# Side-chain changes in a minibinder against a bacterial DapH/DapD/GlmU-related protein

The target is a bacterial DapH/DapD/GlmU-related protein. The site lies at its N-terminus and comprises two β-strands and their adjoining loops. All structures and binding effects described here come from computation rather than laboratory measurement.

Target sequence: MDLRLEVLKSEAAVLIGDNVKINDYCHIGAITTISIFDNCLIGSRVTIVDHEHGVYVDAVGSNLSHPDTPPDSRELKGSPITIESNSWLGEGVVVLSGVTIGEGSIIGANAVVTHSIPKYSIAVGVPAKVIKKFNFTSNTWEKT

Starting minibinder, 63 residues: SLSVPVRVRPAADGDELRVDIDVEAEDDGEVLRIRVRMRVPLGPVSVEVVQDGDRLRVDITVR

Modelled complex:
Amino acid sequence: MDLRLEVLKSEAAVLIGDNVKINDYCHIGAITTISIFDNCLIGSRVTIVDHEHGVYVDAVGSNLSHPDTPPDSRELKGSPITIESNSWLGEGVVVLSGVTIGEGSIIGANAVVTHSIPKYSIAVGVPAKVIKKFNFTSNTWEKT
Amino acid sequence: SLSVPVRVRPAADGDELRVDIDVEAEDDGEVLRIRVRMRVPLGPVSVEVVQDGDRLRVDITVR
Repeated sequence: MDLRLEVLKSEAAVLIGDNVKINDYCHIGAITTISIFDNCLIGSRVTIVDHEHGVYVDAVGSNLSHPDTPPDSRELKGSPITIESNSWLGEGVVVLSGVTIGEGSIIGANAVVTHSIPKYSIAVGVPAKVIKKFNFTSNTWEKT
Repeated sequence: SLSVPVRVRPAADGDELRVDIDVEAEDDGEVLRIRVRMRVPLGPVSVEVVQDGDRLRVDITVR
């Protein structure tokens, strides 16, 4: 098993709770805070990175990154990532900045999670989309 | 390289190890932290900690 955890900026943190299992070749890199809560199962080759080089969304008076600059020279922008308790991330999953994966949710293998996933949900694909939610009244996983 | 508290102990079922790592580093008066409480397969555990300025890295290997 090989696991790489990185904090790339002061005041950033990687916090992994109790009874978390992380498989081979995972990389977790933070410039803000990445939290993985209790009992999560993380598949092999999962990438959880809370930042990107530059700004590409016209919002909040930000200066957009220019495409003729070297990407490595662009300012890192990040937002926290939270993997809530009892979640299962399949092999090869990528989780992007600002995402919360809700409690008890399942992310299918090789999915790229670009937006938060509600609790008790199954999401798959690139970008990940919710395809099932658990119904506690019927005790079944229902298609959305 | 920093000297860091690492505890490795048997899990209750005996098929795994519990690994506790609490690494704090300081860069320019600011704190960087990695805290891990996880289960790993039985085997020799190696933990490498590297700080380069405001970058803190922890590599965990089980052989």

In the starting design, the binder's strand 5 forms backbone hydrogen bonds along target M1 to V7, and its strand 3 does the same along target E11 to V20. Each candidate is made from, and compared with, the best design so far, called the incumbent. Residues belong to the binder unless identified as the target's.

## 1. E30A+D54E

If we introduce E30A+D54E, we see tighter predicted binding. On strand 3, E30 rests against target S10 and E11, bringing two negative charges together. Alanine keeps the packing and plausibly relieves the repulsion. In a loop, E54 preserves the backbone hydrogen bond and packing that aspartate makes with target K9. Elsewhere, R33, R37 and P41 gain contacts with target L15, N19 and M1, respectively. Neither mutation can be credited alone, and both are carried forward.

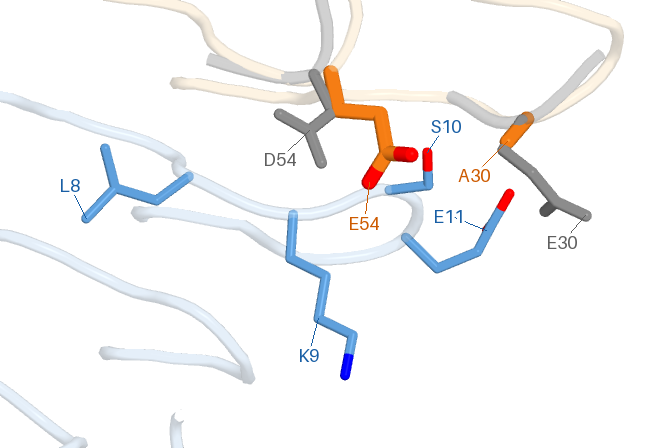
E30A+D54E beside target L8, K9, S10 and E11, with old side chains in gray, new ones in orange and target residues in blue. Dashes in these pictures mark polar contacts in a single prediction; the text counts only contacts that most of the models share.

## 2. R57K+V62Y

In essence, R57K+V62Y pushes predicted binding sharply downward. Both positions lie on strand 5, where R57 leans on target R4 and E6, and V62 touches target M1 and pairs with its backbone. The candidate cannot be placed reliably on the target, so its contacts are unknown. Tyrosine may be too bulky beside target M1, or lysine may substitute poorly for arginine's flat guanidinium group. The incumbent stays.

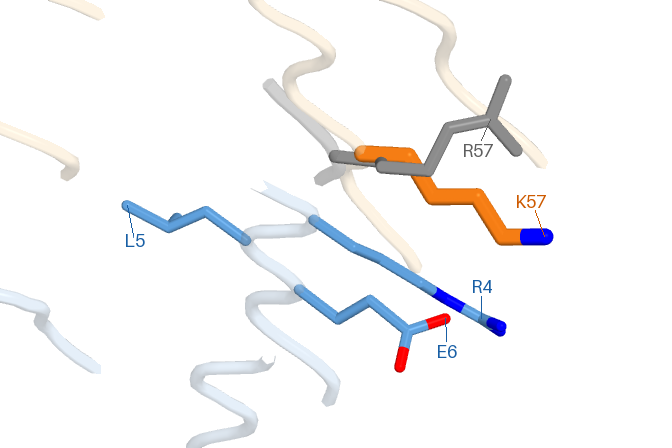
R57K with target R4, L5 and E6.

## 3. L32W

The L32W variant is predicted to bind more strongly. Leucine at this strand 3 position contacts target V7 and S10. Tryptophan keeps both, extends to target K9 and hydrogen-bonds to its backbone. The broad indole ring, with its NH donor, probably suits this meeting of a nonpolar side chain and a polar loop. R18 also gains a salt bridge with target D18, although E54 loses its backbone bond to target K9. L32W joins the incumbent.

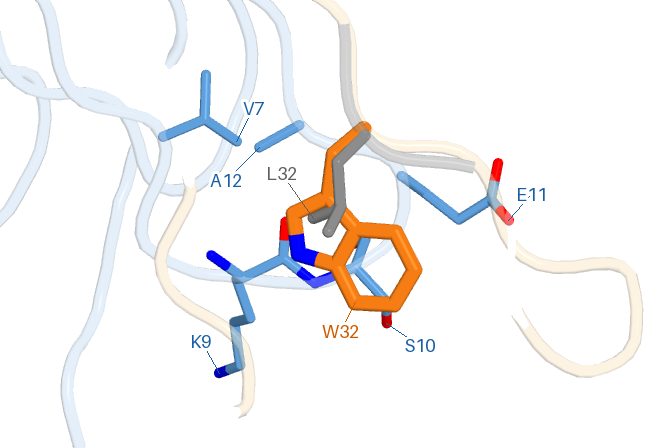
L32W among target V7, K9, S10, E11 and A12.

## 4. R35E

With R35E, modelled binding weakens greatly. Glutamate retains the strand 3 backbone bonds to target V14 and I16 and adds a contact with target L15. However, R33 loses its packing against that leucine, as do P41 against target M1 and D59 against target R4. A carboxylate may be poorly accommodated beside this nonpolar stretch, though the contacts do not fully explain so large a decline. The mutation is discarded.

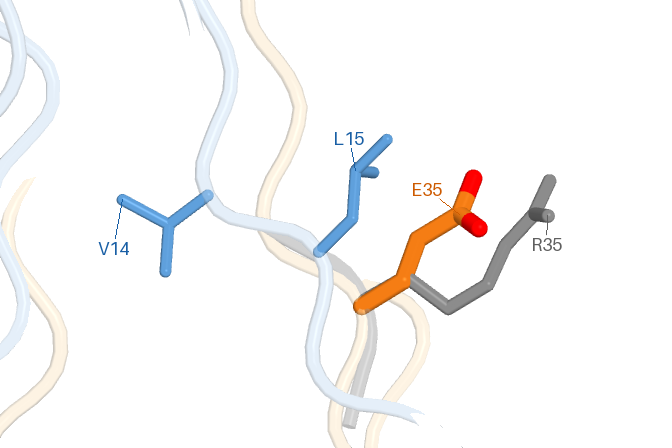
R35E next to target V14 and L15.

## 5. R57E

It seems from the prediction that R57E, placed in the incumbent, is unfavorable to binding. Both side chains lie against target R4 and E6, so reversing the charge exchanges a like-charge approach to the former for one to the latter. The salt bridge from R18 to target D18 also disappears, along with some packing by P41 and D59. This mixed-charge patch appears to tolerate arginine better than glutamate, and R57 is retained.

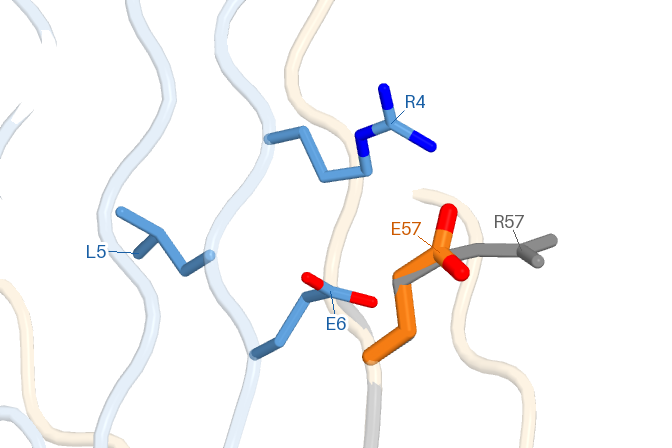
R57E with target R4, L5 and E6.

## 6. R33M+I34Y

For the R33M+I34Y variant, the prediction is this: it binds the target far worse. In the incumbent's strand 3, R33 pairs with the backbone of target A12 and V14 and touches target L15, while I34 sits among target L5, V7 and V14. No dependable bound arrangement emerges for the candidate. A large ring with a hydroxyl could disrupt that hydrophobic cluster, but the loss of arginine may also matter. Neither mutation is kept.

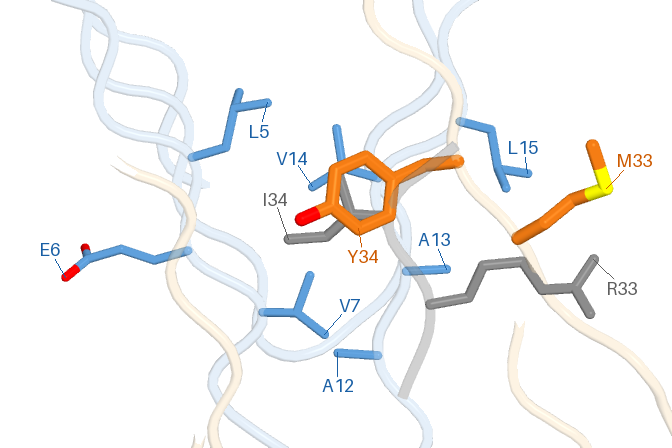
R33M+I34Y with target L5 to V7 and A12 to L15.

## 7. P5N+Q51R

If we introduce P5N+Q51R, computed binding becomes tighter. Neither position, on strands 1 and 4 respectively, makes lasting contact with the target before or after. Elsewhere, I34 ceases to touch target V14 and P41 leaves target M1, so the contacts do not explain the gain. Replacing proline restores a backbone NH and might regularize the binder's sheet, but that effect is not isolated. Both mutations enter the incumbent.

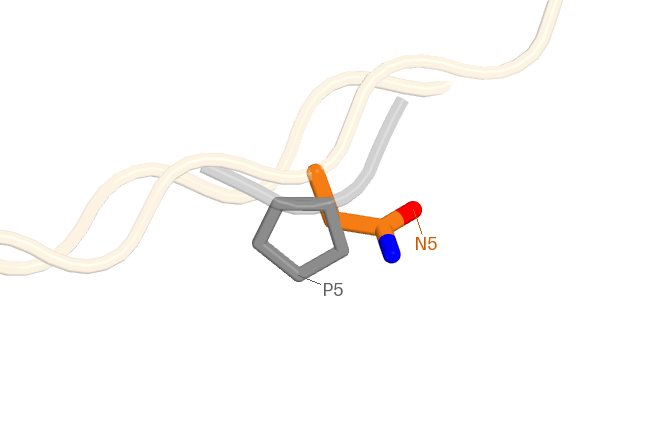
P5N, with no target residue near enough to be drawn.

## 8. R35V+E54D

Essentially, R35V+E54D moves predicted binding in neither direction. Valine maintains the backbone bonds to target V14 and I16 and takes over the contact with target L15 from R33. E54 only grazes the target, whereas aspartate recovers a backbone bond to target K9. Unless the two effects cancel, position 35 does not need a positive charge, which suggests that R35E suffers from the glutamate it introduces. The incumbent is unchanged.

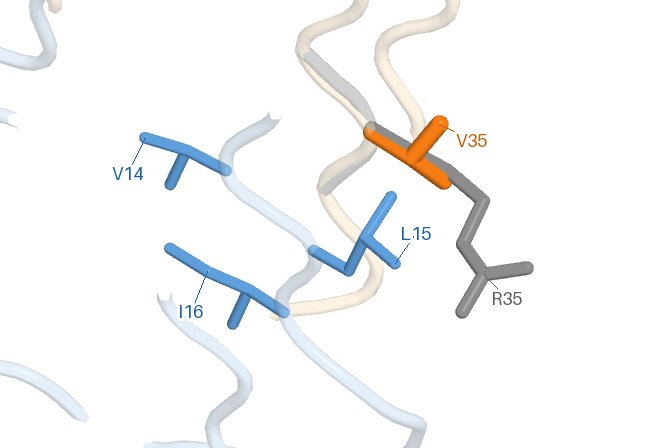
R35V beside target V14, L15 and I16.

## 9. W32D+R33M

The W32D+R33M variant is expected to bind much less strongly. It removes the ring that covers target V7, K9 and S10, together with the arginine beside target L15, and its position on the target becomes uncertain. A short, charged aspartate is probably a poor replacement for the indole surface. R33M also occurs in candidate 6, however, and may contribute to both declines. The pair is set aside.

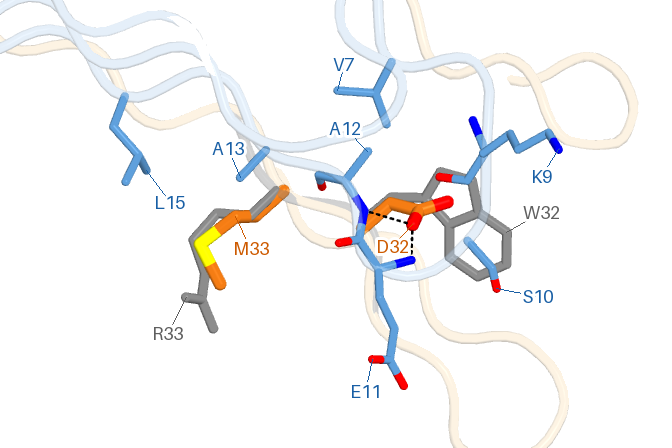
W32D+R33M with target V7, K9 to A13, and L15.

## 10. V36I+D59T

With V36I+D59T, predicted binding weakens markedly. On strand 3, valine contacts target I16, whereas the larger isoleucine meets target L5 instead. On strand 5, D59 forms a salt bridge with target R4, while neutral threonine scarcely reaches the target. T61 also loses its hydrogen bond to target D2. Lost charge pairing, shifted packing or both could be responsible, and a new salt bridge from R57 to target E6 evidently does not compensate. The incumbent stands.

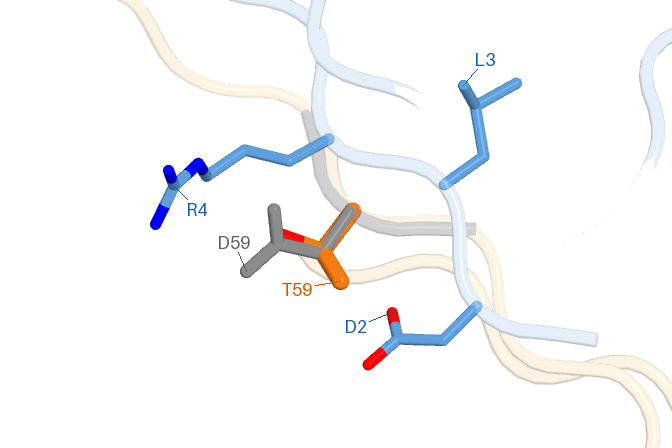
D59T near target D2, L3 and R4.

## 11. R39T+R55H

It appears that R39T+R55H, placed in the incumbent, is of little consequence for computed binding. On strand 3, threonine keeps the hydrogen bond to target N19 and the backbone bond to target V20, while its packing moves from target N19 to K21. On strand 5, histidine stays against target L8 and replaces the salt bridge to target E6 with a hydrogen bond. These similar polar contacts seem sufficient, but the mutations are not adopted.

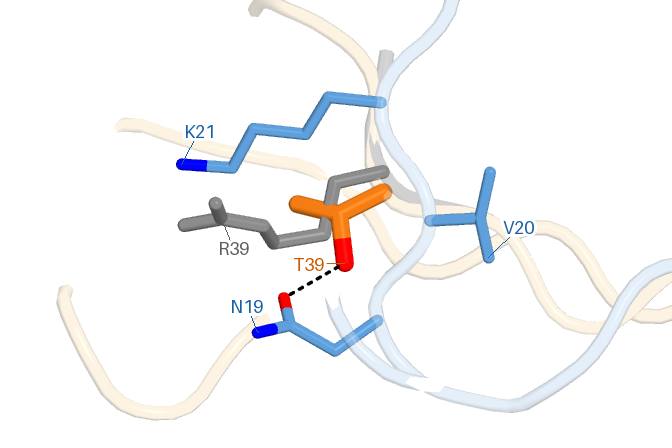
R39T with target N19, V20 and K21.

## 12. T61L

The picture for the T61L variant is simple: it is predicted to bind about as well as the incumbent. Threonine on strand 5 hydrogen-bonds to target D2, whereas leucine, lacking a hydroxyl, merely rests against it. M38 also loses contact with target V20. The hydrogen bond therefore seems dispensable, or at least replaceable by packing. T61 remains.

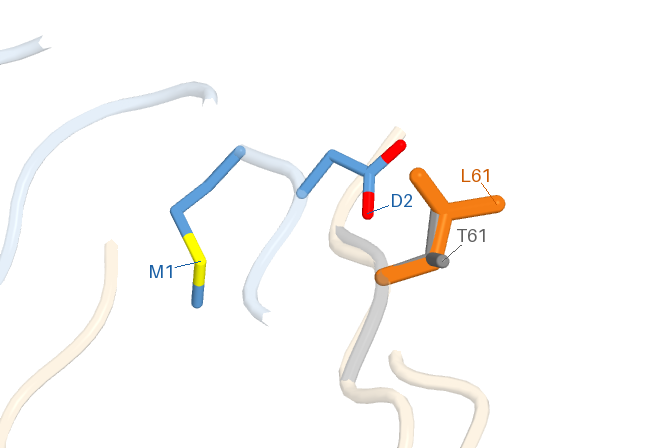
T61L beside target M1 and D2.

## 13. I34W+V62W

If we introduce I34W+V62W, we see far looser binding in the model. The incumbent fits compact, β-branched side chains at both positions, I34 against target L5 and V7, and V62 against target M1. With the tryptophans, no trustworthy complex is obtained. Crowding would be consistent with candidates 2 and 6, which place tyrosine at one position or the other, although none of these aromatic mutations is tested alone. The candidate is rejected.

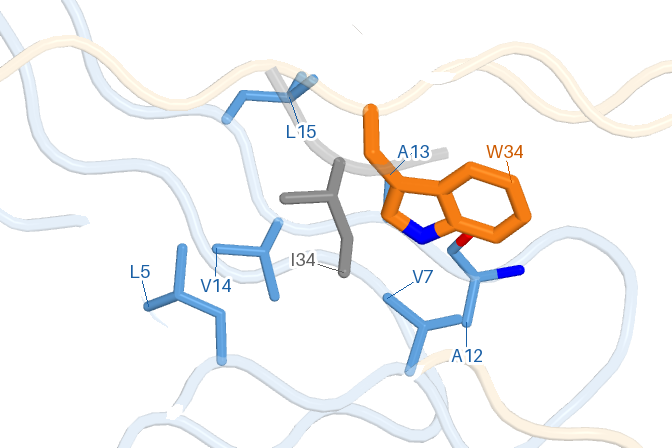
I34W overlaid on the earlier design's pose, with target L5, V7 and A12 to L15.

## 14. R18G+G29A

In short, R18G+G29A drives predicted binding steeply downward. Glycine removes the salt bridge from strand 2 to target D18 and may make that strand more flexible. G29 lightly brushes target E11 from a loop, where alanine makes no persistent contact and may restrict the backbone. W32 regains its hydrogen bond to target K9 and I34 its contact with target V14, apparently to little avail. The two mutations' effects cannot be separated, and neither is carried forward.

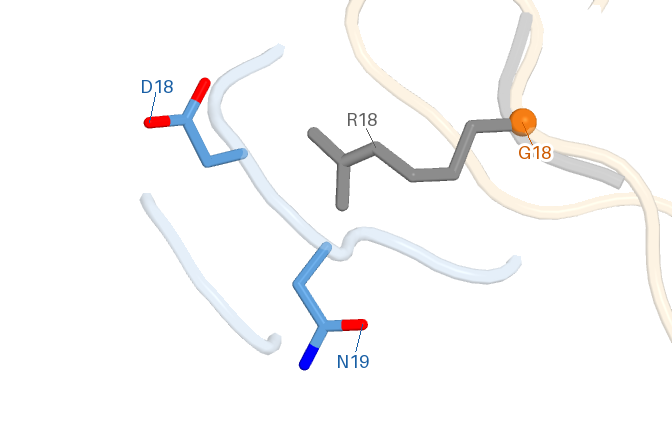
R18G with target D18 and N19.

## 15. M38L+R39M

The M38L+R39M variant is predicted to bind about as strongly as the incumbent. On strand 3, leucine preserves methionine's hydrophobic contacts with target V20 and I22 but not with target L3. M39 keeps the backbone bond to target V20 and lies against target N19 and K21, giving up arginine's hydrogen bond to the asparagine. R37 loses its backbone bond to target N19, while E54 gains a hydrogen bond to target S10. The remaining packing and strand pairing seem adequate, but the incumbent is kept.

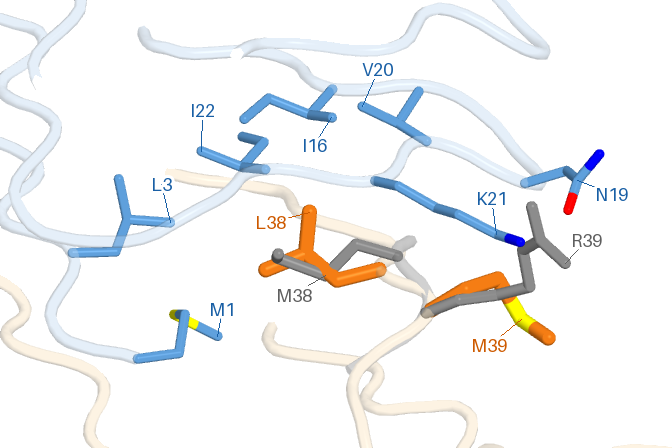
M38L+R39M with target M1, L3, I16 and N19 to I22.

## 16. R37Y+L56E

With R37Y+L56E, computed binding weakens severely. In the incumbent, R37 on strand 3 bonds to the backbone of target I16 and N19 and lies against target D18, while L56 on strand 5 pairs with target V7. The candidate's placement is too uncertain to assign contacts. Tyrosine removes a positive charge beside an aspartate, and glutamate puts a charge in place of a leucine that may support the fold. Either could be damaging, and both are dropped.

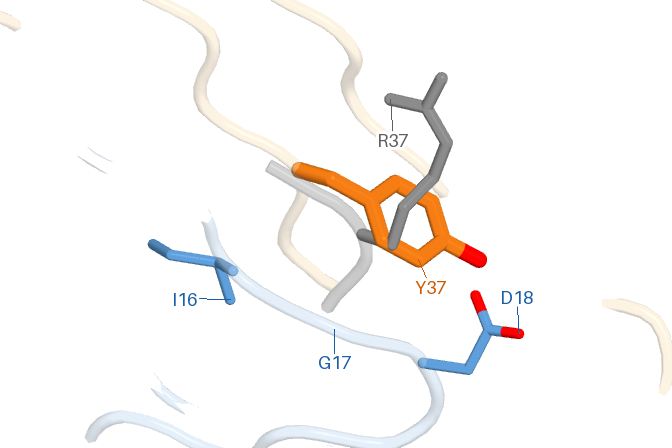
R37Y beside target I16, G17 and D18.

## 17. W32L

It seems that W32L, placed in the incumbent, is strongly unfavorable to predicted binding. Leucine still touches target V7, K9 and S10, so the identity of its neighbors does not explain the loss. Tryptophan presumably covers the same residues more fully. This reversal agrees with candidate 3 in a different sequence background, and W32 is retained.

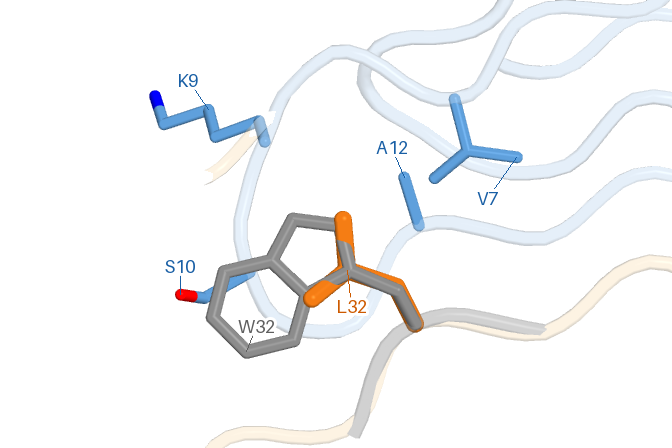
W32L among target V7, K9, S10 and A12.

## What the predictions favor at this site

The best design is candidate 7, which carries P5N+E30A+L32W+Q51R+D54E. It is predicted to bind far better than the starting design, and its interface is modelled with confidence.

Final sequence: SLSVNVRVRPAADGDELRVDIDVEAEDDGAVWRIRVRMRVPLGPVSVEVVRDGERLRVDITVR

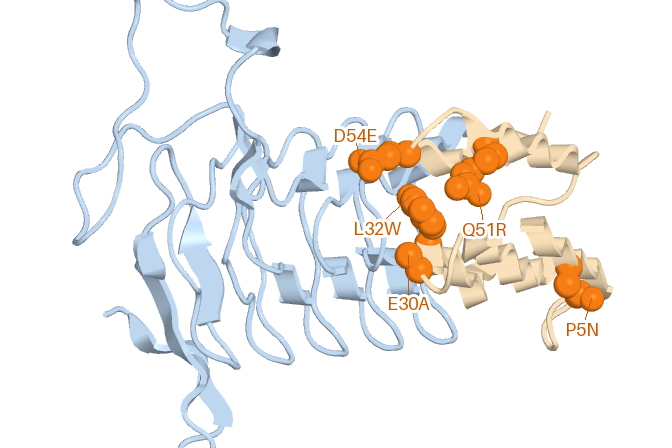
The final complex, with the target in pale blue, the binder in pale orange and side chains that differ from the start as orange spheres.

The predictions favor a binder whose strands 3 and 5 pair with the target's backbone and present nonpolar side chains to its hydrophobic residues. The clearest preference is for tryptophan at position 32, against target V7, K9 and S10. Paired mutations suggest, less directly, keeping the compact I34, V36 and V62, the hydrophobic L56, the arginines R33 and R37, and the salt bridges from R18 to target D18 and from D59 to target R4. A neutral residue at position 30, near target E11, may also help, as may N5 and R51 away from the interface.

There is more latitude at positions 38, 39, 54, 55 and 61, where the tested alternatives to the final residues leave predicted binding about the same, and position 35 appears to accept valine as well as arginine. The predictions disfavor glutamate at positions 35 and 57 and a return to leucine at position 32. On the weaker evidence of paired mutations, they also argue against aspartate at position 32, glycine at position 18 and large aromatic side chains at positions 34 and 62.